Mutational analysis of a minibinder against a hydrogenase maturation protease

The target is a hydrogenase maturation protease from Cyanobacteriota.

Target sequence: MNTTFSNDQNHINLVIGYGDKKKSDEGAGCHVAELIKQQKSENIEAVSVSNLTPSLASLIVQAKIVIFINTYELFENMQSEIIVKHFLANHELTNTEIDYPGSPDSLLSFVNATYDDEPNAFWIQIPATNHYNGDDFSNLTQQAIEDTIDYLKQEKIITH

Starting minibinder sequence: MRRLSKEQKRKLRKELDPSLKLQEELDEAYAEIGGEDEELEKILSQLSKSIWKTFKEYFRKAQ

Predicted starting complex, target first:
Amino acid sequence: MNTTFSNDQNHINLVIGYGDKKKSDEGAGCHVAELIKQQKSENIEAVSVSNLTPSLASLIVQAKIVIFINTYELFENMQSEIIVKHFLANHELTNTEIDYPGSPDSLLSFVNATYDDEPNAFWIQIPATNHYNGDDFSNLTQQAIEDTIDYLKQEKIITH
Amino acid sequence: MRRLSKEQKRKLRKELDPSLKLQEELDEAYAEIGGEDEELEKILSQLSKSIWKTFKEYFRKAQ
């Protein structure tokens, strides 16, 4: 991974998809990032990783907007829509977030602490029900992947 | 409000700088070999855990 996207691009949107690609629906965030990467759009960078690590901080600070995409476990009686969170400036971490790093909240706080930067960040969570080993998505998760792509287009984070 | 003071940020950056530089070098090496070295993967995981531990300690102090 380069320290910059290119010499000519200083204001890009960054998509970070993460999760376990070997456990079916849990790979949905990675799949979205990979689809976006295949578009090869000039102002968009997408990466697919297993976990959020400190090494992502240097990439995040170079982005105009960063979008984290992973999954949430769909429990009974829950609506199966994507969840979108926009991080507010000066977000305060809970003790749980500090004790269990690897979330977008923790990584953004790390970016602030080490780079003195507050990036414009969103977190999209795709509903997941199939956790078996494999790379097939449930119909519910496949629809939510499509909804995520539509949302990103509507918000002009990615292009058509 | 769990925010680090300016002094705490400076201390954290100074403490973490060697580890972050090492992590960048190892990430580049890991990518160069196609991300299929189990021993390097373990080293990267331990380095990430160490960085997070140091970070967590600074936030505990911040109250």
């Amino acid at each position: 991974m380069n320290t910059t996207f290119s010499n000519d691009q200083n204001h890009i949107n960054l998509v970070i998809g993460y999760g376990d690609k070997k456990k079916s629906d849990e790979g949905a965030g990675c799949h979205v990032a990979e689809l976006i990467k295949q578009q090869k759009s000039e102002n968009i960078e997408a990466v697919s990783v297993s976990n959020l690590t400190p090494s992502l901080a240097s990439l995040i600070v170079q982005a105009k907007i960063v979008i984290f995409i992973n999954t949430y476990e769909l429990f009974e009686n829950m609506q199966s829509e994507i969840i979108v969170k926009h991080f507010l400036a000066n977000h305060e971490l809970t003790n749980t977030e500090i004790d269990y790093p690897g979330s977008p909240d923790s990584l953004l706080s790390f970016v602030n602490a080490t780079y003195d930067d507050e990036p414009n960040a969103f977190w999209i969570q795709i509903p997941a029900t199939n956790h078996y080993n494999g790379d097939d998505f449930s119909n519910l998760t496949q629809q939510a992947i499509e909804d995520t792509i539509d949302y990103l287009k509507q918000e002009k984070i990615i292009t058509h | 409000m769990r925010r680090l003071s300016k002094e705490q940020k400076r201390k954290l950056r100074k403490e973490l700088d060697p580890s972050l530089k090492l992590q960048e070098e190892l990430d580049e090496a890991y990518a160069e070999i196609g991300g299929e070295d189990e021993e390097l993967e373990k080293i990267l995981s331990q380095l990430s855990k160490s960085i997070w531990k140091t970070f967590k300690e600074y936030f505990r102090k911040a109250q």

All structures and effects on binding described here are predicted by computation, and none has been measured.

1. Q23L, in helix 1 of the binder, is predicted to be advantageous. The original Gln23 lies against target Pro54 and Ser55 and forms a hydrogen bond to the Ser55 backbone. Leucine gives up that bond but stays against both residues, while binder Phe55 gains a contact with target Ile98. A nonpolar side chain probably suits the proline ring well enough to outweigh the lost bond. This candidate becomes the parent, the design on which further mutations are made.

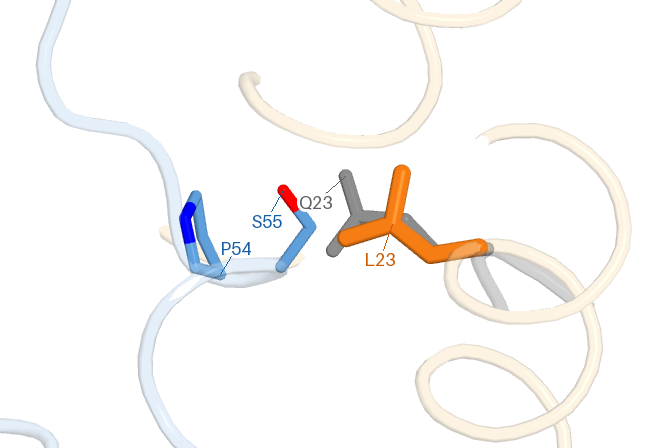
Q23L beside target Pro54 and Ser55, with the old side chain in gray, the new one in orange and target residues in blue. Only one of the repeated predictions is pictured each time, with dashes for its possible hydrogen bonds; the description keeps to bonds found in a majority of the models.

2. With L12V+L23F, predicted affinity falls sharply, and the parent is kept. In helix 1, Leu12 touches target Ala113 and Thr114, whereas the shorter valine reaches only Ala113. Phe23 keeps target Ser55 but exchanges Pro54 for Thr53. Binder Asp27 also loses its hydrogen bond to target Ser55, and binder Met1 its contact with target Glu92. Valine may be too small and phenylalanine too bulky for their sites, although their effects cannot be separated.

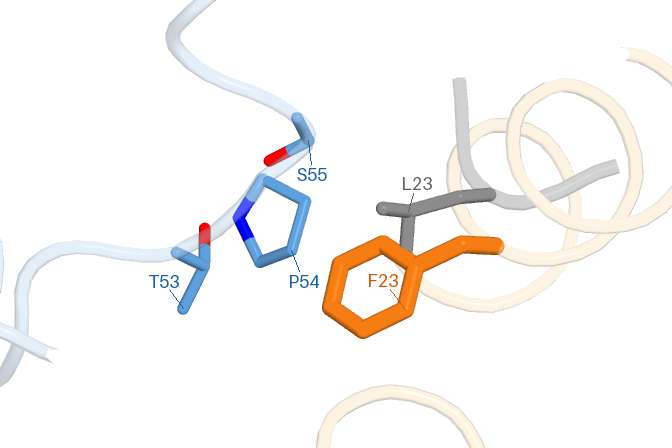
L23F with target Thr53, Pro54 and Ser55.

3. R3D+R13F is predicted to be severely damaging and is discarded. In the parent, Arg3 of the N-terminal loop rests on target Glu92 and forms a salt bridge with Glu118, while Arg13 of helix 1 lies along target Thr114 and Tyr115. The candidate cannot be placed reliably on the target, so its contacts are unknown. Aspartate would plausibly be repelled by the glutamates, and a rigid ring may be a poor substitute for the flexible arginine chain.

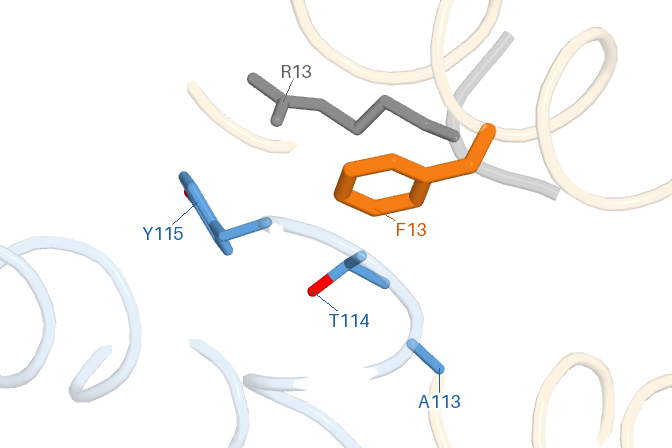
R13F, superimposed on the parent's pose, with target Ala113, Thr114 and Tyr115.

4. Under R3L+L12R the modelled interface deteriorates greatly, leaving the parent in place. No dependable binding mode emerges. Leucine cannot reproduce the salt bridge from Arg3 to target Glu118, and arginine brings a long, charged side chain to where Leu12 meets target Ala113 and Thr114. Either change could account for the result.

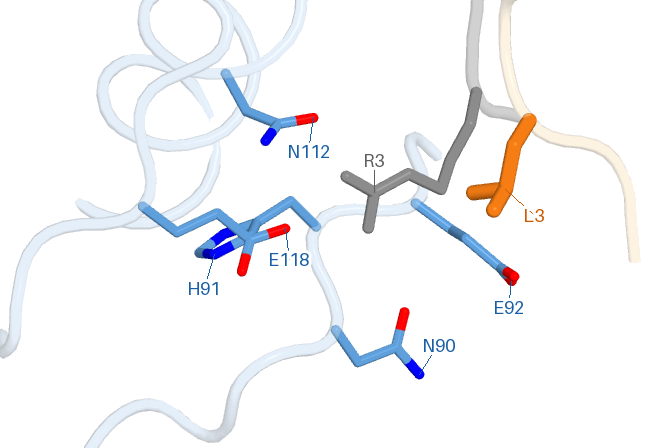
R3L among target Asn90, His91, Glu92, Asn112 and Glu118.

5. For D27E+F59R, predicted affinity rises. In helix 1, Glu27 preserves the hydrogen bond that Asp27 makes to target Ser55, though not the accompanying packing. In helix 2, Phe59 rests on target Ile98, whereas Arg59 only grazes target Ser109. Binder Met1 also parts from target Glu92. These changes are mostly losses and do not explain the gain, which cannot be assigned to either mutation alone. Both are carried forward.

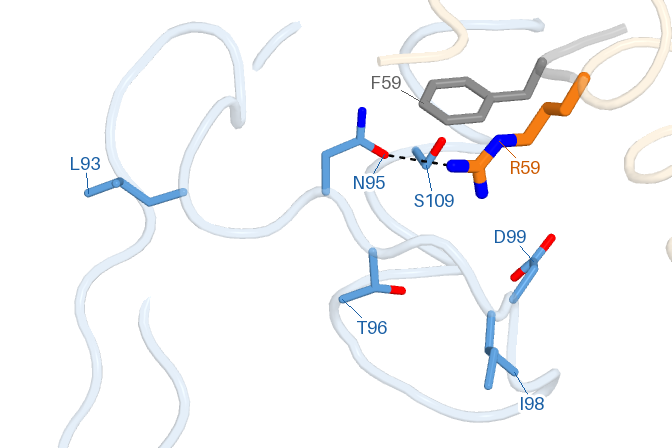
F59R with nearby target residues, including Ile98, Asp99 and Ser109.

6. R2L+S48N is predicted to be harmful and is not retained. Arg2, in the N-terminal loop, has only a marginal contact with target Asn95, and leucine finds no lasting partner. In helix 2, Ser48 skims target Thr53 and Pro54, and the larger asparagine settles against Pro54. Elsewhere, binder Leu4 gains packing against target Ala113, but binder Glu24 loses a hydrogen bond to target Ser58. That loss, or the cost of setting a polar amide against proline, may outweigh the added contact.

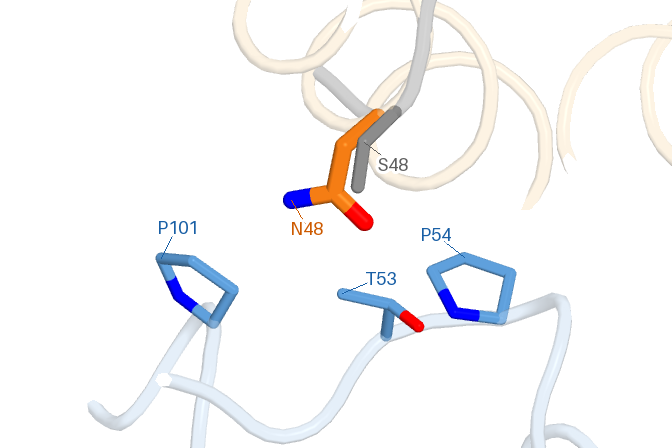
S48N with target Thr53, Pro54 and Pro101.

7. R13S+E27H produces a large fall in predicted affinity, so the parent stands. Arg13 had been lying against target Thr114 and Tyr115 with a hydrogen bond to the Thr114 backbone, and Glu27 bonding to target Ser55. The candidate's placement is too uncertain to show what replaces these interactions. Serine is probably too short to cover the same surface, and histidine may not reproduce the bonding geometry of a carboxylate.

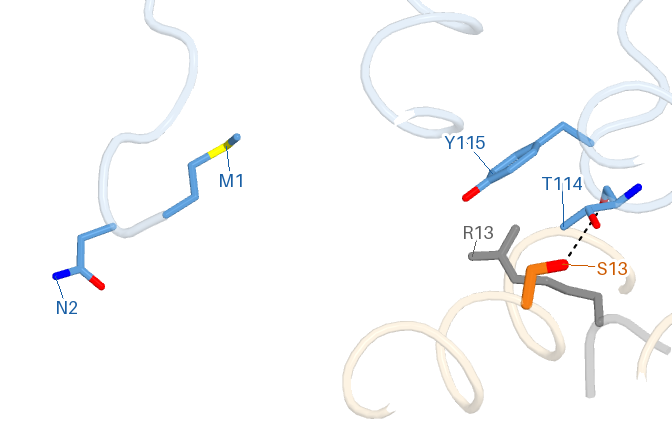
R13S with target Met1, Asn2, Thr114 and Tyr115.

8. L4M+G35D is predicted to be helpful and gives the new parent. Both positions are in binder loops. Met4, like the leucine before it, only brushes target Ala113, and neither glycine nor aspartate at position 35 has a persistent target contact. Binder Trp52 meanwhile loses its contact with target Leu107. An effect on loop conformation or overall charge is conceivable, but the contacts offer no explanation.

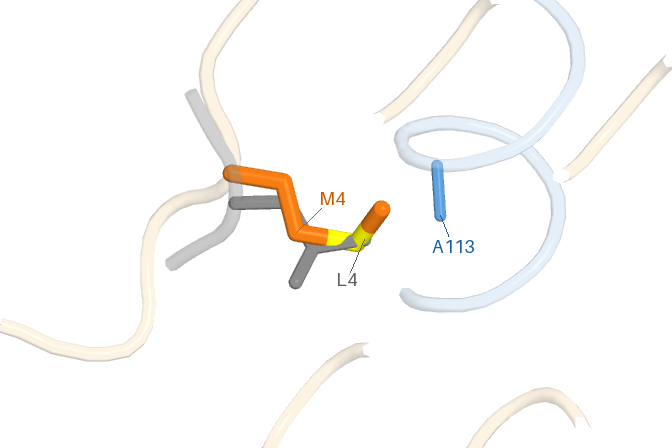
L4M beside target Ala113.

9. L12K is predicted to be highly damaging and is rejected. Leu12 sits against target Ala113 and Thr114, and with lysine in its place no well-defined complex is obtained. Because this mutation is made alone, the loss can be attributed to position 12. The likely reason is that the methyl groups of alanine and threonine suit a hydrophobic neighbour and offer little compensation for stripping water from a charged amine.

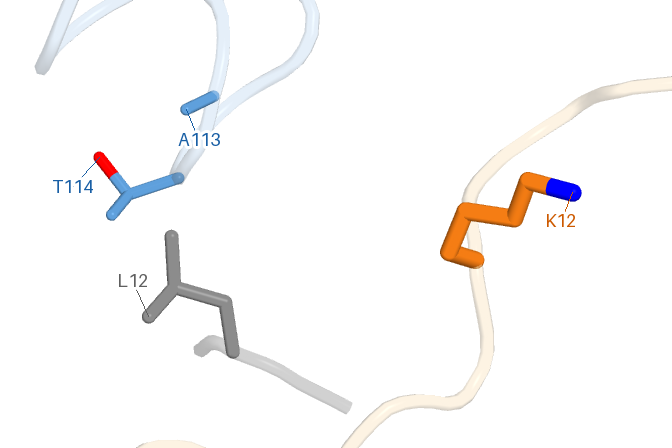
L12K, superimposed on the parent's pose, with target Ala113 and Thr114.

10. When L16N+I51N is introduced, predicted affinity drops steeply, and the parent is unchanged. Leu16 of helix 1 and Ile51 of helix 2 converge on target Phe110, with Ile51 also touching target Pro54. The candidate has no trustworthy bound arrangement. Polar amides would be expected to disrupt this hydrophobic cluster, though the share due to each is unresolved.

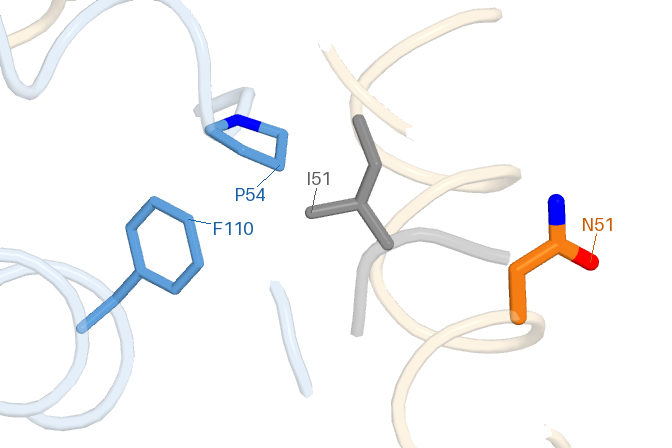
I51N, overlaid on the parent's pose, with target Pro54 and Phe110.

11. P18K+K49Q is predicted to be very harmful and is set aside. Neither Pro18 in helix 1 nor Lys49 in helix 2 is in steady contact with the target, yet the candidate can no longer be positioned with confidence. Direct contacts do not account for this. Replacing a proline within a helix could alter its shape, and hence how it presents other side chains, but that is conjecture.

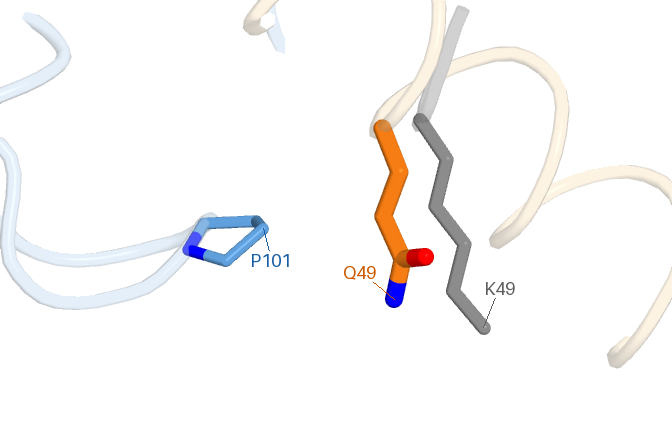
K49Q with target Pro101.

12. The modelled interface deteriorates severely with R13L+W52H, and neither mutation is kept. Trp52 of helix 2 spans target Pro54, Pro101, Ser106 and Phe110, while Arg13 lies on target Thr114 and Tyr115. No reliable contacts can be assigned to their replacements. Histidine is smaller and more polar than tryptophan and probably fills this largely nonpolar site poorly, although the loss of Arg13 may contribute as well.

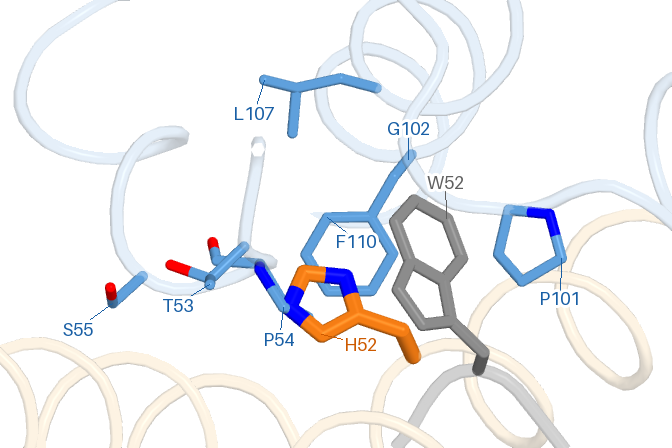
W52H, overlaid on the parent's pose, with target residues including Pro54, Pro101, Leu107 and Phe110.

13. W52G+F55L lowers predicted affinity greatly and does not displace the parent. How the candidate would sit on the target is left uncertain. Glycine removes the entire indole from the Trp52 site, and leucine replaces the ring that Phe55, a turn further along helix 2, lays across target Ser109, Phe110 and Ala113. The result suggests that broad aromatic coverage around target Phe110 matters, without showing which ring matters more.

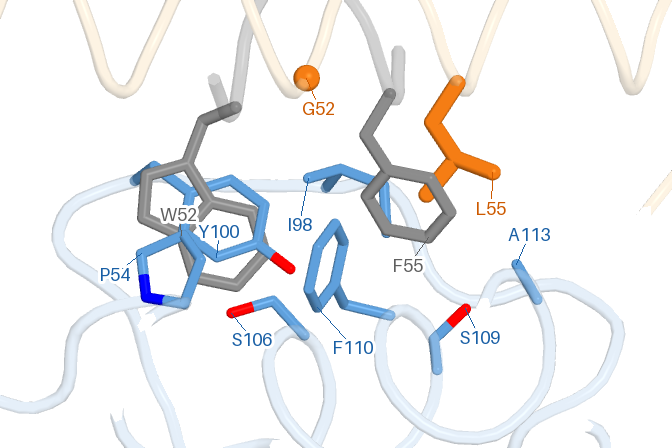
W52G+F55L with target residues including Pro54, Ser106, Ser109, Phe110 and Ala113.

14. E25K is predicted to be tolerated, with essentially no change in modelled affinity. Neither glutamate nor lysine at this helix 1 position engages the target steadily, which presumably explains why even a charge reversal is harmless. As it brings no clear benefit, the mutation is not carried forward.

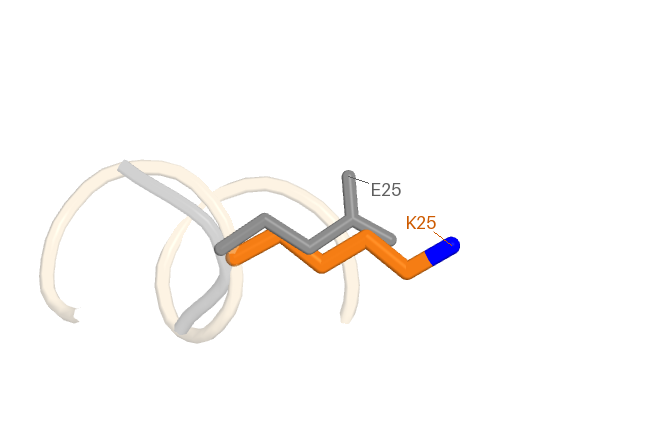
E25K, with no target residue near enough to be drawn.

15. R13Y+E27D is predicted to be strongly damaging, and the parent is retained. Tyr13 keeps the arginine's contact with target Tyr115 but loses Thr114, whereas Asp27 makes the same hydrogen bonds as Glu27, to target Thr53 and Ser55. The binder shifts on the target: its Arg3 loses a salt bridge to target Glu92, and its Lys9 no longer bonds to or lies against target Asn112. Since aspartate preserves the local bonds and was present in earlier parents, R13Y is the likelier cause, though it is not tested alone.

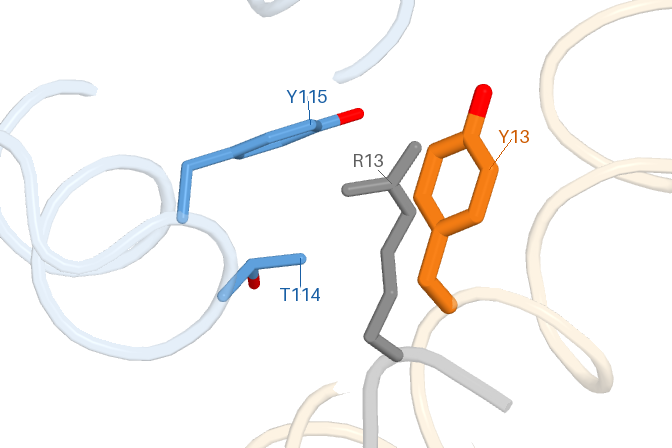
R13Y with target Thr114 and Tyr115.

16. With K6L+L23V, predicted affinity falls, and the candidate is dropped. Position 6, early in helix 1, makes only a glancing contact with target Asp116 as either lysine or leucine. Val23 still touches target Ser55 but lacks leucine's contact with Pro54, although binder Ser48 now meets that proline. Valine's shorter reach is a plausible cause, and removing a positive charge near target Asp116 may add to it.

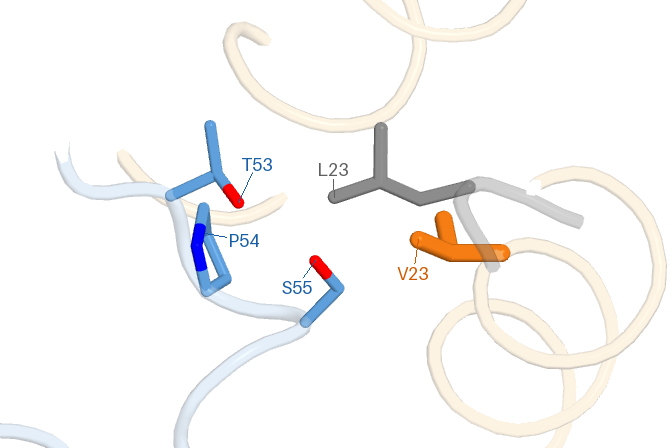
L23V with target Thr53, Pro54 and Ser55.

The best design overall is candidate 8, which carries L4M+Q23L+D27E+G35D+F59R. Its interface is modelled with confidence, and it is predicted to be far better than the starting minibinder.

Final sequence: MRRMSKEQKRKLRKELDPSLKLLEELEEAYAEIGDEDEELEKILSQLSKSIWKTFKEYRRKAQ

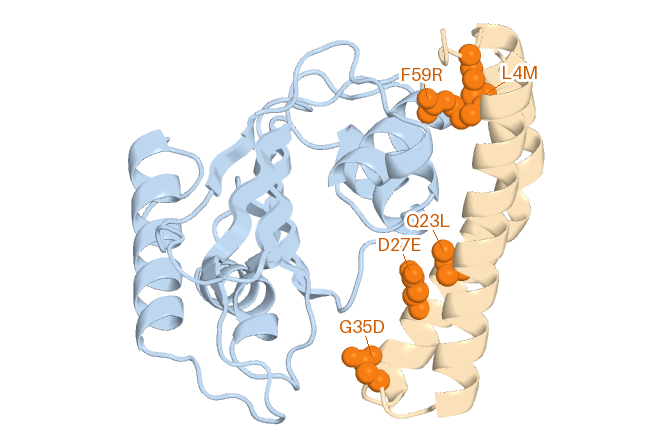
The final complex, with the target in pale blue, the binder in pale orange and side chains that differ from the start as orange spheres.

The predictions favor a binder that covers the target's nonpolar surface around Pro54, Phe110 and Ala113 with both helices. Helix 1 supplies leucines at positions 12, 16, 20 and 23, and helix 2 supplies Ile51 and the large aromatic side chains of Trp52 and Phe55. Single mutations support leucine over lysine at position 12 and over glutamine at position 23, while the case for the others rests on paired mutations or, for Leu20, on contacts alone. Size also appears to matter at position 23, where both valine and phenylalanine lose touch with target Pro54.

Around this core, the favored design uses charged side chains. Binder Arg3, Lys9 and Lys56 pair with target Glu92, Asp116 and Asp99, respectively. Hydrogen bonds run from binder Glu24 to target Ser58, from binder Glu27 to target Thr53 and Ser55, and from binder Arg59 to target Ser109. Binder Arg13, against target Thr114 and Tyr115, is best retained, since every candidate lacking it fares far worse, albeit always with a second mutation.

The predictions argue against placing charged, polar or smaller side chains in the core, and against removing positive charge that faces the target's acidic residues. Binder positions with little target contact also call for care: position 25 accepts a charge reversal, but the pair at 4 and 35 raises predicted affinity and the pair at 18 and 49 lowers it greatly.